Weighing antibody swaps against a bacterial PRD domain protein

The target is the bacterial PRD domain protein EF_0829/AHA_3910: MQLEDRLMILKEAGQIDEEVFTNVNKIIFMMKEEYNIELTEENGAMLVTHLSIALQRIKKGEIINQLDKEIFSQVKDNKFYKISEDIVNNIENLINVLIPFNEKVYIVMHLCALLEK

The starting antibody Fv, numbered sequentially along each chain, is: VH: QVQLQQSGPRLVRPSQTLSLTCAISGDSITNRFSSWSWIRQSPSRGLEWLGRTRYDNSLKNDYAVSVKSRITVNPDTSRNQFTLQLNSVTPEDTALYYCARRAVVRVGGTYTRRFYWGQGTLVTVSS VL: QSALTQPASVSGSPGQSITISCTGTSSNIGGYNFVNWYQQHPDKAPKVLLYEVSKRPSGVSSRFSGSKSGNTASLTISGLQAEDQADYHCSSLLEPEYYVFGGGTKLTVL

Modelled complex:
């Protein structure tokens, strides 16, 4: 019933490897400590799952070629857009991964939805 | 402008409870973007983070492992303050105690960090 | 003893650049990018100079800069001035605990 169990299931199913598993756990800890955002299965399952799959996709060199313009417009205008960008920037620095813009937009979308609650 | 005002006794006997209060003005203890900590400083141990209170759908506390068995941080939303209680003190708990605020704030359309410290309270633990 | 190691003292002359080190482990400085630096004058509370390794809060001079390599963070003060004479502390996020501080460095301006 915890987010770590969700991550273990993703790893056991072959959706993410050990490195991504470790990195997502570090991100969960960082979000609690530096942003006062305690992720749980209830509030964070969608974010954590998307982030995990996105990081594995980036590691494999797989590219999202298309950004939904309607999603980007809605995300850009969200009042939590700037703090969500700050969180993603710190994720990049924490795990030493450059996240492509199209991936960032979807991660920021999930962060905005989380912060709206 | 945010201000932190500390109060509480400066002399505590060994085995008793150290209790300090930090009153907040200019921000709310339930601000989801602020974190409210107790930190102490002594010549022998330097600066030590003791614990905090924060709001994430409810008030929550986190404590340093070294004091976790003896510490309680009590937020009080009606008075907009938070207290430190440290039980079973010894002379090793003699220190200058600070409350502190760490916040993520929006300035001019961007997000930055703000840090505020109380004035400090020297607490002596002695018989 | 402190979880983060700083030199006990450092000195420099006005106009010089000096660097203060803060060495930890892969569980703190090496594993996270959340290093803060604090300046503390006598009888004053610490003031944050840098956060997140190298970021300056508003009002902090660009003479203060920070960097990190492996398990060591560094504070560099350029153009040293008399008012820089103070104690300097570092802190880091620590897994699985929360925060740890260095032992502090006394800077003397000659």
């Amino acid at each position: 019933m915890q987010l770590e169990d969700r991550l273990m299931i993703l790893k056991e199913a072959g959706q993410i490897d050990e490195e991504v598993f470790t990195n997502v756990n570090k991100i969960i800890f960082m979000m609690k400590e530096e942003y006062n955002i305690e992720l749980t299965e209830e509030n964070g399952a969608m974010l954590v799952t998307h982030l995990s799959i996105a990081l594995q996709r980036i590691k494999k060199g797989e590219i999202i070629n298309q950004l939904d313009k309607e999603i980007f417009s809605q995300v850009k205008d969200n009042k939590f857009y700037k703090i969500s960008e700050d969180i993603v920037n710190n994720i990049e620095n924490l795990i030493n991964v450059l996240i492509p813009f199209n991936e960032k937009v979807y991660i920021v979308m999930h962060l905005c939805a989380l912060l709206e609650k | 402008q945010v201000q932190l005002q500390q109060s509480g006794p400066r002399l505590v006997r060994p085995s008793q409870t150290l209790s300090l209060t930090c009153a907040i003005s200019g921000d709310s203890i339930t601000n989801r973007f602020s974190s409210w900590s107790w930190i102490r400083q002594s010549p022998s141990r330097g600066l030590e983070w003791l614990g905090r209170t924060r709001y994430d759908n409810s008030l929550k506390n986190d404590y340093a492992v070294s004091v976790k068995s003896r510490i309680t941080v009590n937020p009080d939303t009606s008075r907009n303050q938070f207290t430190l209680q440290l039980n079973s003190v010894t002379p090793e708990d003699t220190a200058l105690y600070y409350c502190a605020r760490r916040a993520v704030v929006r300035v001019g359309g961007t997000y930055t960090r703000r840090f505020y410290w109380g004035q400090g309270t020297l607490v002596t633990v002695s018989s | 003893q402190s979880a983060l190691t700083q030199p006990a003292s450092v000195s420099g002359s006005p106009g010089q650049s000096i660097t203060i080190s803060c060495t930890g482990t892969s569980s703190n400085i090496g594993g996270y990018n959340f290093v803060n630096w604090y300046q503390q004058h006598p009888d004053k509370a610490p003031k944050v100079l840098l956060y997140e390794v190298s970021k300056r809060p508003s009002g902090v001079s660009s003479r203060f800069s920070g960097s990190k390599s492996g398990n060591t963070a560094s504070l560099t003060i350029s153009g040293l001035q008399a008012e820089d004479q103070a104690d300097y502390h570092c802190s880091s996020l620590l897994e699985p605990e929360y925060y740890v501080f260095g032992g502090g460095t006394k800077l003397t301006v000659l």

Every structure and change in binding described here is a computed prediction, not an experimental observation.

Light Y32, in CDR-L1, rests against target K26, F29 and L94. If light Y32I were adopted, would it be worth keeping?

Prediction: No, binding declines relative to the starting design, which remains the parent. The mutant cannot be placed reliably on the target. Isoleucine is hydrophobic, but probably cannot cover this helical patch as a broad ring does.

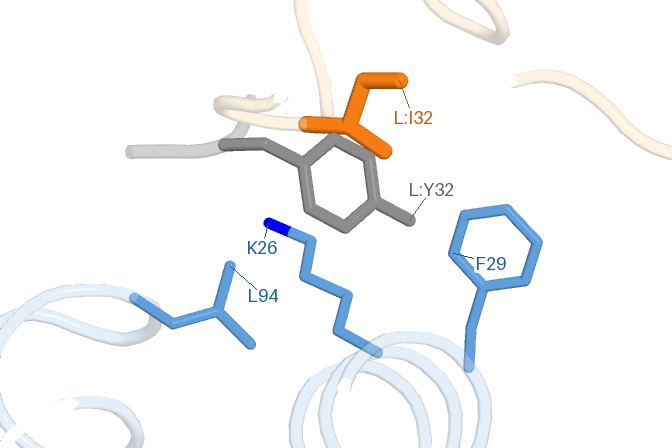
Light Y32I is shown beside target K26, F29 and L94, with the old side chain gray, the new one orange and target residues blue. Throughout, dashed lines are the polar contacts of just the one model drawn; a bond that most other predictions lack is treated as absent in the text.

Heavy Y111, in CDR-H3, lies against target K82 and I83, while light Y99, in CDR-L3, hydrogen-bonds to target E34 and the E33 backbone. Is a mutant with heavy Y111W and light Y99F an improvement over the parent?

Prediction: No, it is a large step backward, with no dependable bound structure. Phenylalanine lacks the hydrogen-bonding hydroxyl and tryptophan needs more room, so either swap could be responsible.

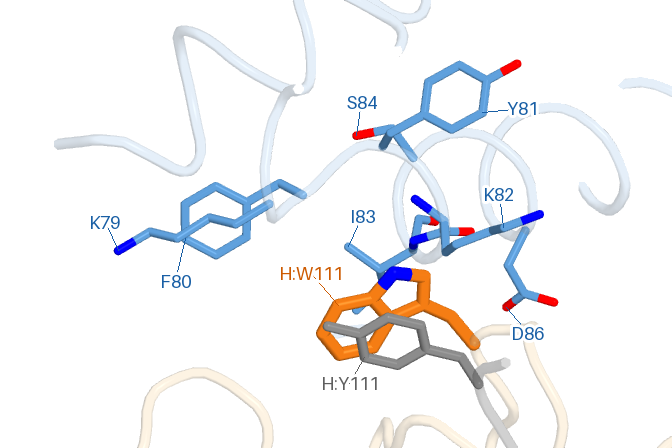
Heavy Y111W is overlaid on the parent's pose near target F80, K82, I83 and D86.

Heavy F33, in CDR-H1, contacts target F80 and I83. Heavy R113, in CDR-H3, hydrogen-bonds to target Y35 and forms a salt bridge with target D86. How do heavy F33I and R113I together change binding?

Prediction: They erode it severely, leaving the complex uncertain. An aromatic ring and a charged group disappear together, so their costs cannot be separated.

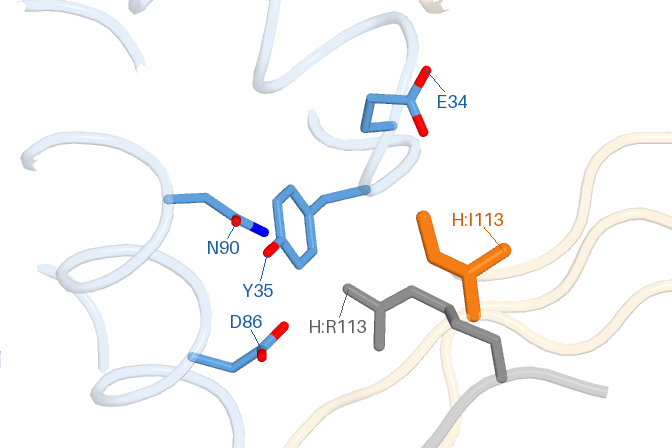
Heavy R113I is overlaid on the parent's pose among target E34, Y35, D86 and N90.

The parent still sets light Y32 against target K26, F29 and L94. How is binding affected by light Y32F?

Prediction: Hardly at all, and the parent keeps its tyrosine. Phenylalanine holds on to target F29 and L94 but loses the K26 contact. This suggests that the ring does the useful work and the hydroxyl is dispensable.

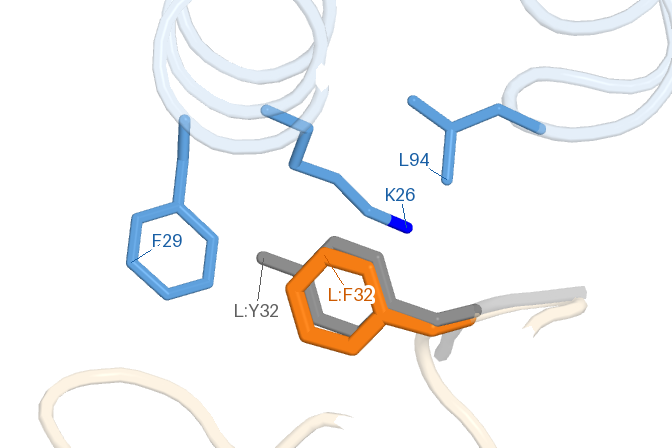
Light Y32F appears with target K26, F29 and L94.

Next door in CDR-L1, light N33 hydrogen-bonds to the backbone of target N93. Would light N33D be worth adopting?

Prediction: No, binding falls sharply, and no trustworthy pose emerges. Aspartate is similar in size but cannot donate a hydrogen bond. If the partner is a backbone carbonyl, the swap replaces a good match with a negative charge facing oxygen.

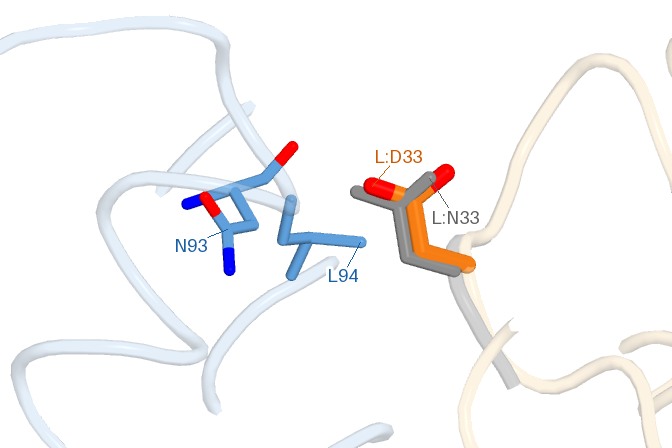
Light N33D is overlaid on the parent's pose beside target N93 and L94.

Heavy R54, in CDR-H2, touches target K32 and N36, hydrogen-bonds to that asparagine and forms a salt bridge with target E38. Its charge also lies near that of target K32. Does heavy R54F improve on the parent?

Prediction: Yes, greatly, and this mutant becomes the parent. Phenylalanine still lies against target K32 and N36 but gives up the polar bonds. Elsewhere, heavy R32 loses its hydrogen bond to the target L115 backbone, heavy F33 leaves target I83, and heavy D56 no longer holds its charge near target E38. Relief of like-charge repulsion plausibly outweighs the lost contacts.

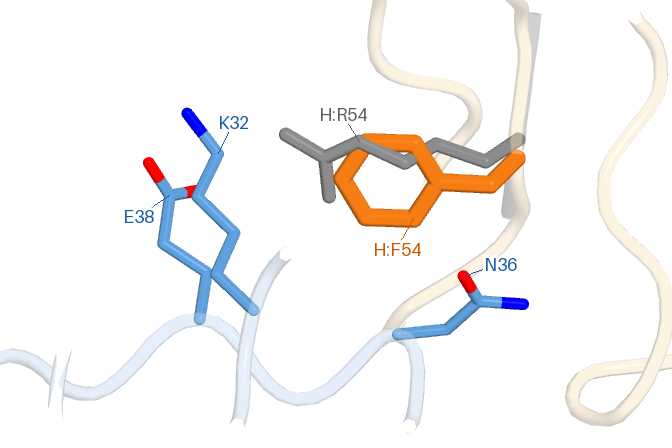
Heavy R54F is shown with target K32, N36 and E38.

Light Y32 covers target K26, F29 and L94, whereas the light chain's own L94, in CDR-L3, only grazes target F29. What do light Y32V and L94Y together do to binding?

Prediction: They weaken it. The valine finds no lasting contact and the new tyrosine stays at the fringe of target F29, although heavy F33 regains target I83 and light N33 meets target L94. Losing the ring at light 32 is the likelier cause, but this pair cannot establish that.

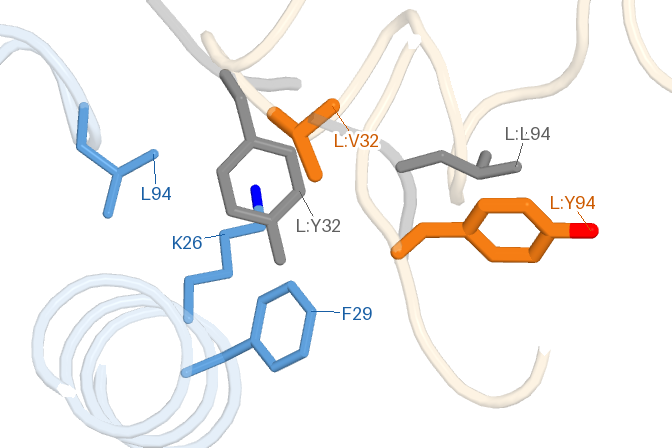
Light Y32V and L94Y appear with target K26, F29 and L94.

Heavy R32, in CDR-H1, makes a backbone hydrogen bond to target N36. How does binding respond to heavy R32T?

Prediction: Very negatively, and the mutant has no reliable placement. The parent's contacts do not explain this, since threonine could make the same backbone bond. Arginine may help maintain the loop's shape.

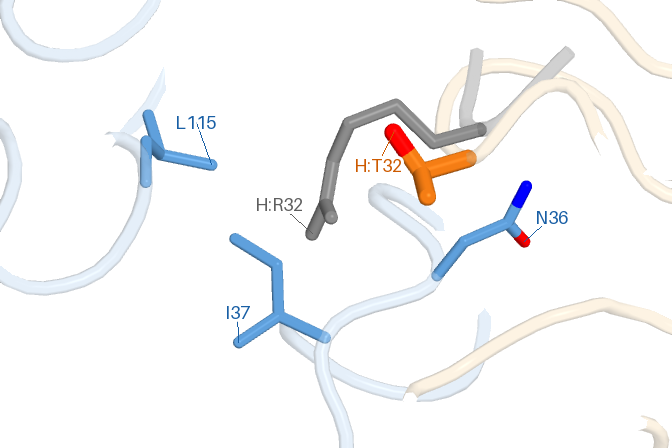
Heavy R32T is overlaid on the parent's pose near target N36, I37 and L115.

Heavy R32, with its backbone bond to target N36, can also be exchanged for asparagine. Would heavy R32N be worth keeping?

Prediction: No, binding declines steeply, again without a well-defined complex. Two different short polar residues fare alike, which hints that arginine's length or charge matters.

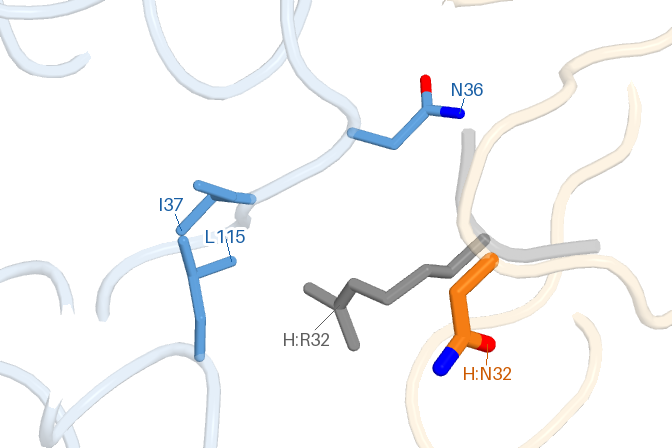
Heavy R32N is overlaid on the parent's pose beside target N36, I37 and L115.

Heavy S35, in CDR-H1, only brushes target N36, and heavy G109, in CDR-H3, scarcely reaches target K82. Is the mutant carrying heavy S35T and G109D better than the parent?

Prediction: No, it is on par, and neither swap is carried forward. Threonine gains a hydrogen bond to target N36 and heavy R52 settles against target E33, while the aspartate hardly engages target K82. The new hydrogen bond may merely replace one with water.

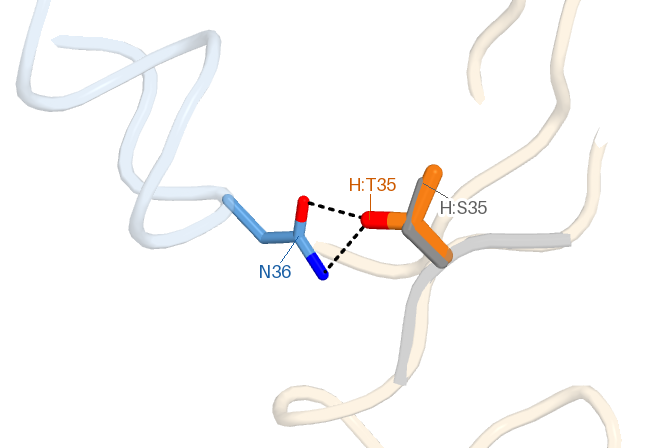
Heavy S35T is shown next to target N36.

Heavy D56, in CDR-H2, sits against target N36 and hydrogen-bonds to the backbone of target E38. How does heavy D56I change binding?

Prediction: It erodes binding badly, and the bound arrangement becomes uncertain. Isoleucine's side chain cannot accept a hydrogen bond, and its branched hydrocarbon probably suits this polar target loop poorly.

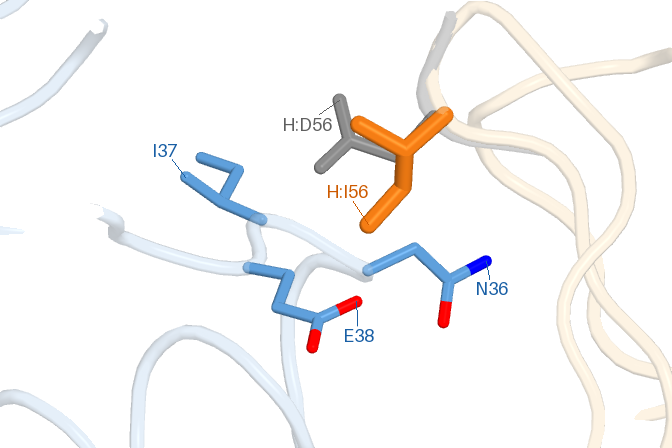
Heavy D56I is overlaid on the parent's pose along target N36, I37 and E38.

Light L94 lies at the edge of the interface, in marginal contact with target F29. How is binding affected by light L94Q?

Prediction: Positively, and the swap joins heavy R54F in the new parent. Glutamine has just as little contact with target F29, so the interface offers no clear explanation for the gain.

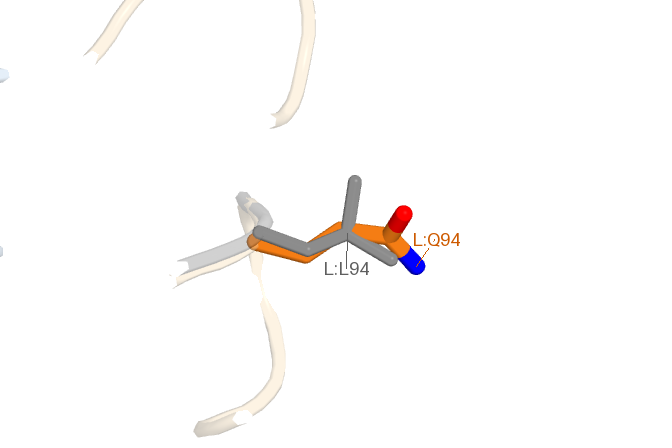
Light L94Q is shown with no target residue close enough to draw.

In this parent, light Y32 continues to span target K26, F29 and L94. If light Y32S were adopted, would it earn its place?

Prediction: No, binding drops a long way. Serine only skims target L94, and light G31 loses its backbone hydrogen bond to target K26. Heavy F33 gains contact with target I83 and heavy R113 a salt bridge with target E34, but these do not compensate. A small polar residue apparently leaves the hydrophobic patch uncovered.

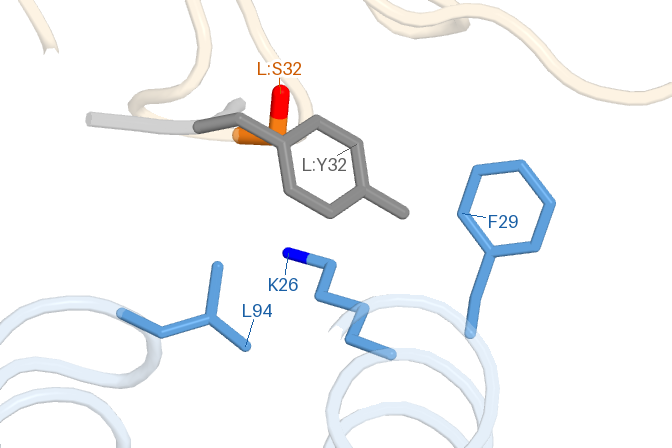
Light Y32S appears with target K26, F29 and L94.

Heavy D56 still touches target N36 and bonds to the target E38 backbone. Is heavy D56N an improvement over the parent?

Prediction: No, it is a step backward. Asparagine bonds to the backbone of target N36 instead, while heavy R32 recovers its bond to the target L115 backbone and heavy F33 meets target I83. Taken with the isoleucine mutant, this suggests that aspartate's hold on the target E38 backbone is hard to replace.

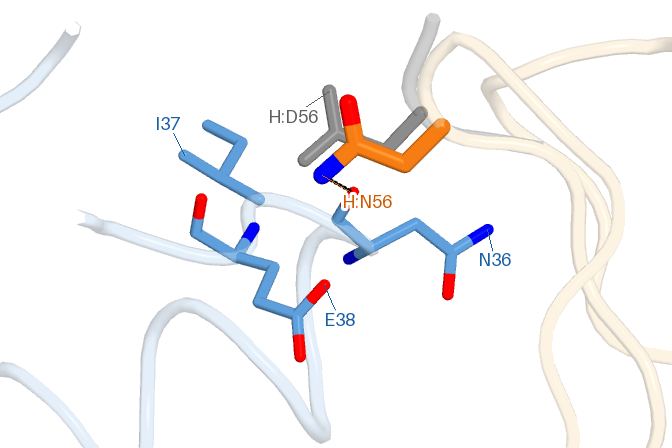
Heavy D56N is shown with target N36, I37 and E38.

Heavy V104, in CDR-H3, makes only glancing contact with target E34 and I83, while light Y98, in CDR-L3, leans on target E33. How do heavy V104I and light Y98G together change binding?

Prediction: They boost it, and both enter the parent. Isoleucine fits against target Y35 and I83, whereas glycine has little contact with target F29 and E33. The larger heavy-chain residue may fill a gap, or removing the tyrosine may ease crowding, but neither swap is tested alone.

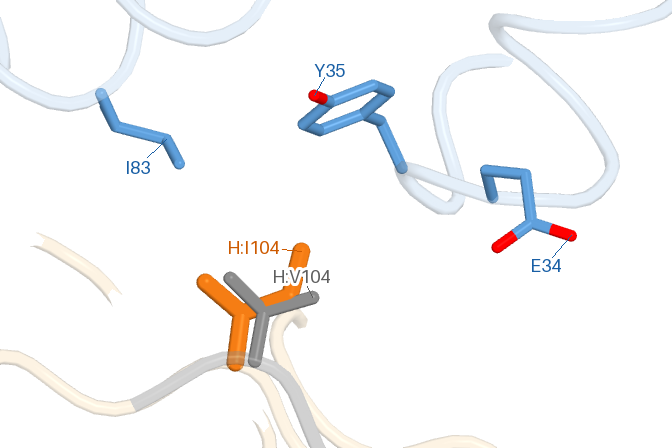
Heavy V104I appears among target E34, Y35 and I83.

Light Q94 remains just within reach of target F29. How is binding affected by light Q94L, which restores the starting residue?

Prediction: It isn't, really, so glutamine stays. Leucine is equally peripheral to target F29. Glutamine's earlier advantage does not show here, perhaps because it depends on the rest of CDR-L3, which now carries light G98.

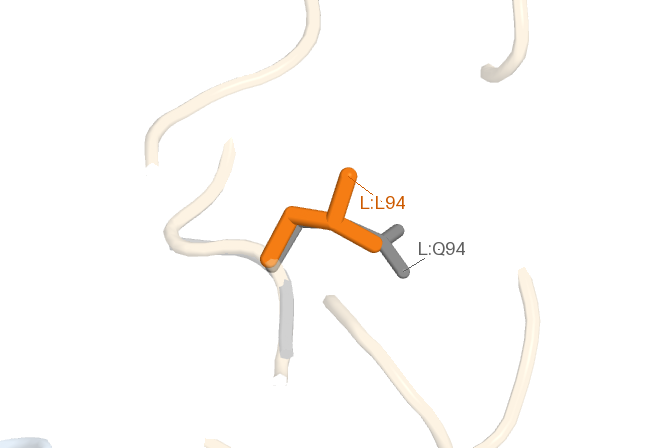
Light Q94L is shown with no target residue near enough to include.

Heavy F54 rests its ring against target K32 and N36. Would heavy F54N be worth adopting?

Prediction: Not especially, as binding barely changes, and the parent stands. Asparagine touches only target N36. Heavy R32 regains its bond to the target L115 backbone, while heavy R52 loses its bond to target N36, heavy I104 leaves target I83 and light E95 leaves target F29. Since a small neutral residue serves about as well as the ring, the earlier gain probably owes more to removing arginine than to adding phenylalanine.

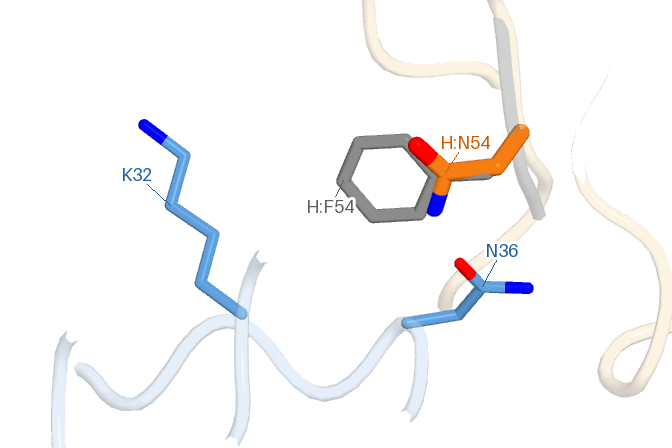
Heavy F54N appears beside target K32 and N36.

The best design overall carries heavy R54F and V104I with light L94Q and Y98G, and is predicted to bind far better than the start. Its sequence is: VH: QVQLQQSGPRLVRPSQTLSLTCAISGDSITNRFSSWSWIRQSPSRGLEWLGRTFYDNSLKNDYAVSVKSRITVNPDTSRNQFTLQLNSVTPEDTALYYCARRAIVRVGGTYTRRFYWGQGTLVTVSS VL: QSALTQPASVSGSPGQSITISCTGTSSNIGGYNFVNWYQQHPDKAPKVLLYEVSKRPSGVSSRFSGSKSGNTASLTISGLQAEDQADYHCSSLQEPEGYVFGGGTKLTVL

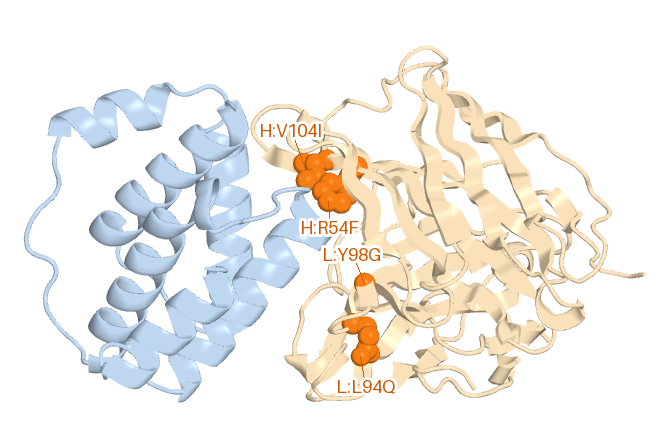
The whole final complex shows the target in pale blue and the antibody in pale orange, with side chains that differ from the start as orange spheres.

Against this target, the predictions favor an aromatic ring at light 32 over target F29 and L94, with tyrosine and phenylalanine about equal. Beside it, they prefer asparagine to aspartate at light 33, facing the target N93 backbone. Along the target loop from N36 to E38, they favor arginine at heavy 32, aspartate at heavy 56, and a neutral residue such as phenylalanine or asparagine at heavy 54.

The modelled interface also meets target E33 and E34 with heavy R52, heavy R102 and light Y99, and target Y35 and D86 with heavy R113. Heavy F33 and Y111 supply rings over target F80, K82 and I83, and light F34 covers target M30. These roles rest on contacts or paired swaps, so they are less certain individually. Likewise, heavy I104 and light G98 are favored as a pair, and glutamine at light 94 helps in only one of the two settings tested.

The predictions argue against small or branched aliphatic residues at light 32, a negative charge at light 33, short replacements at heavy 32, loss of the carboxylate at heavy 56, and arginine at heavy 54 beside target K32, even though it brings a salt bridge.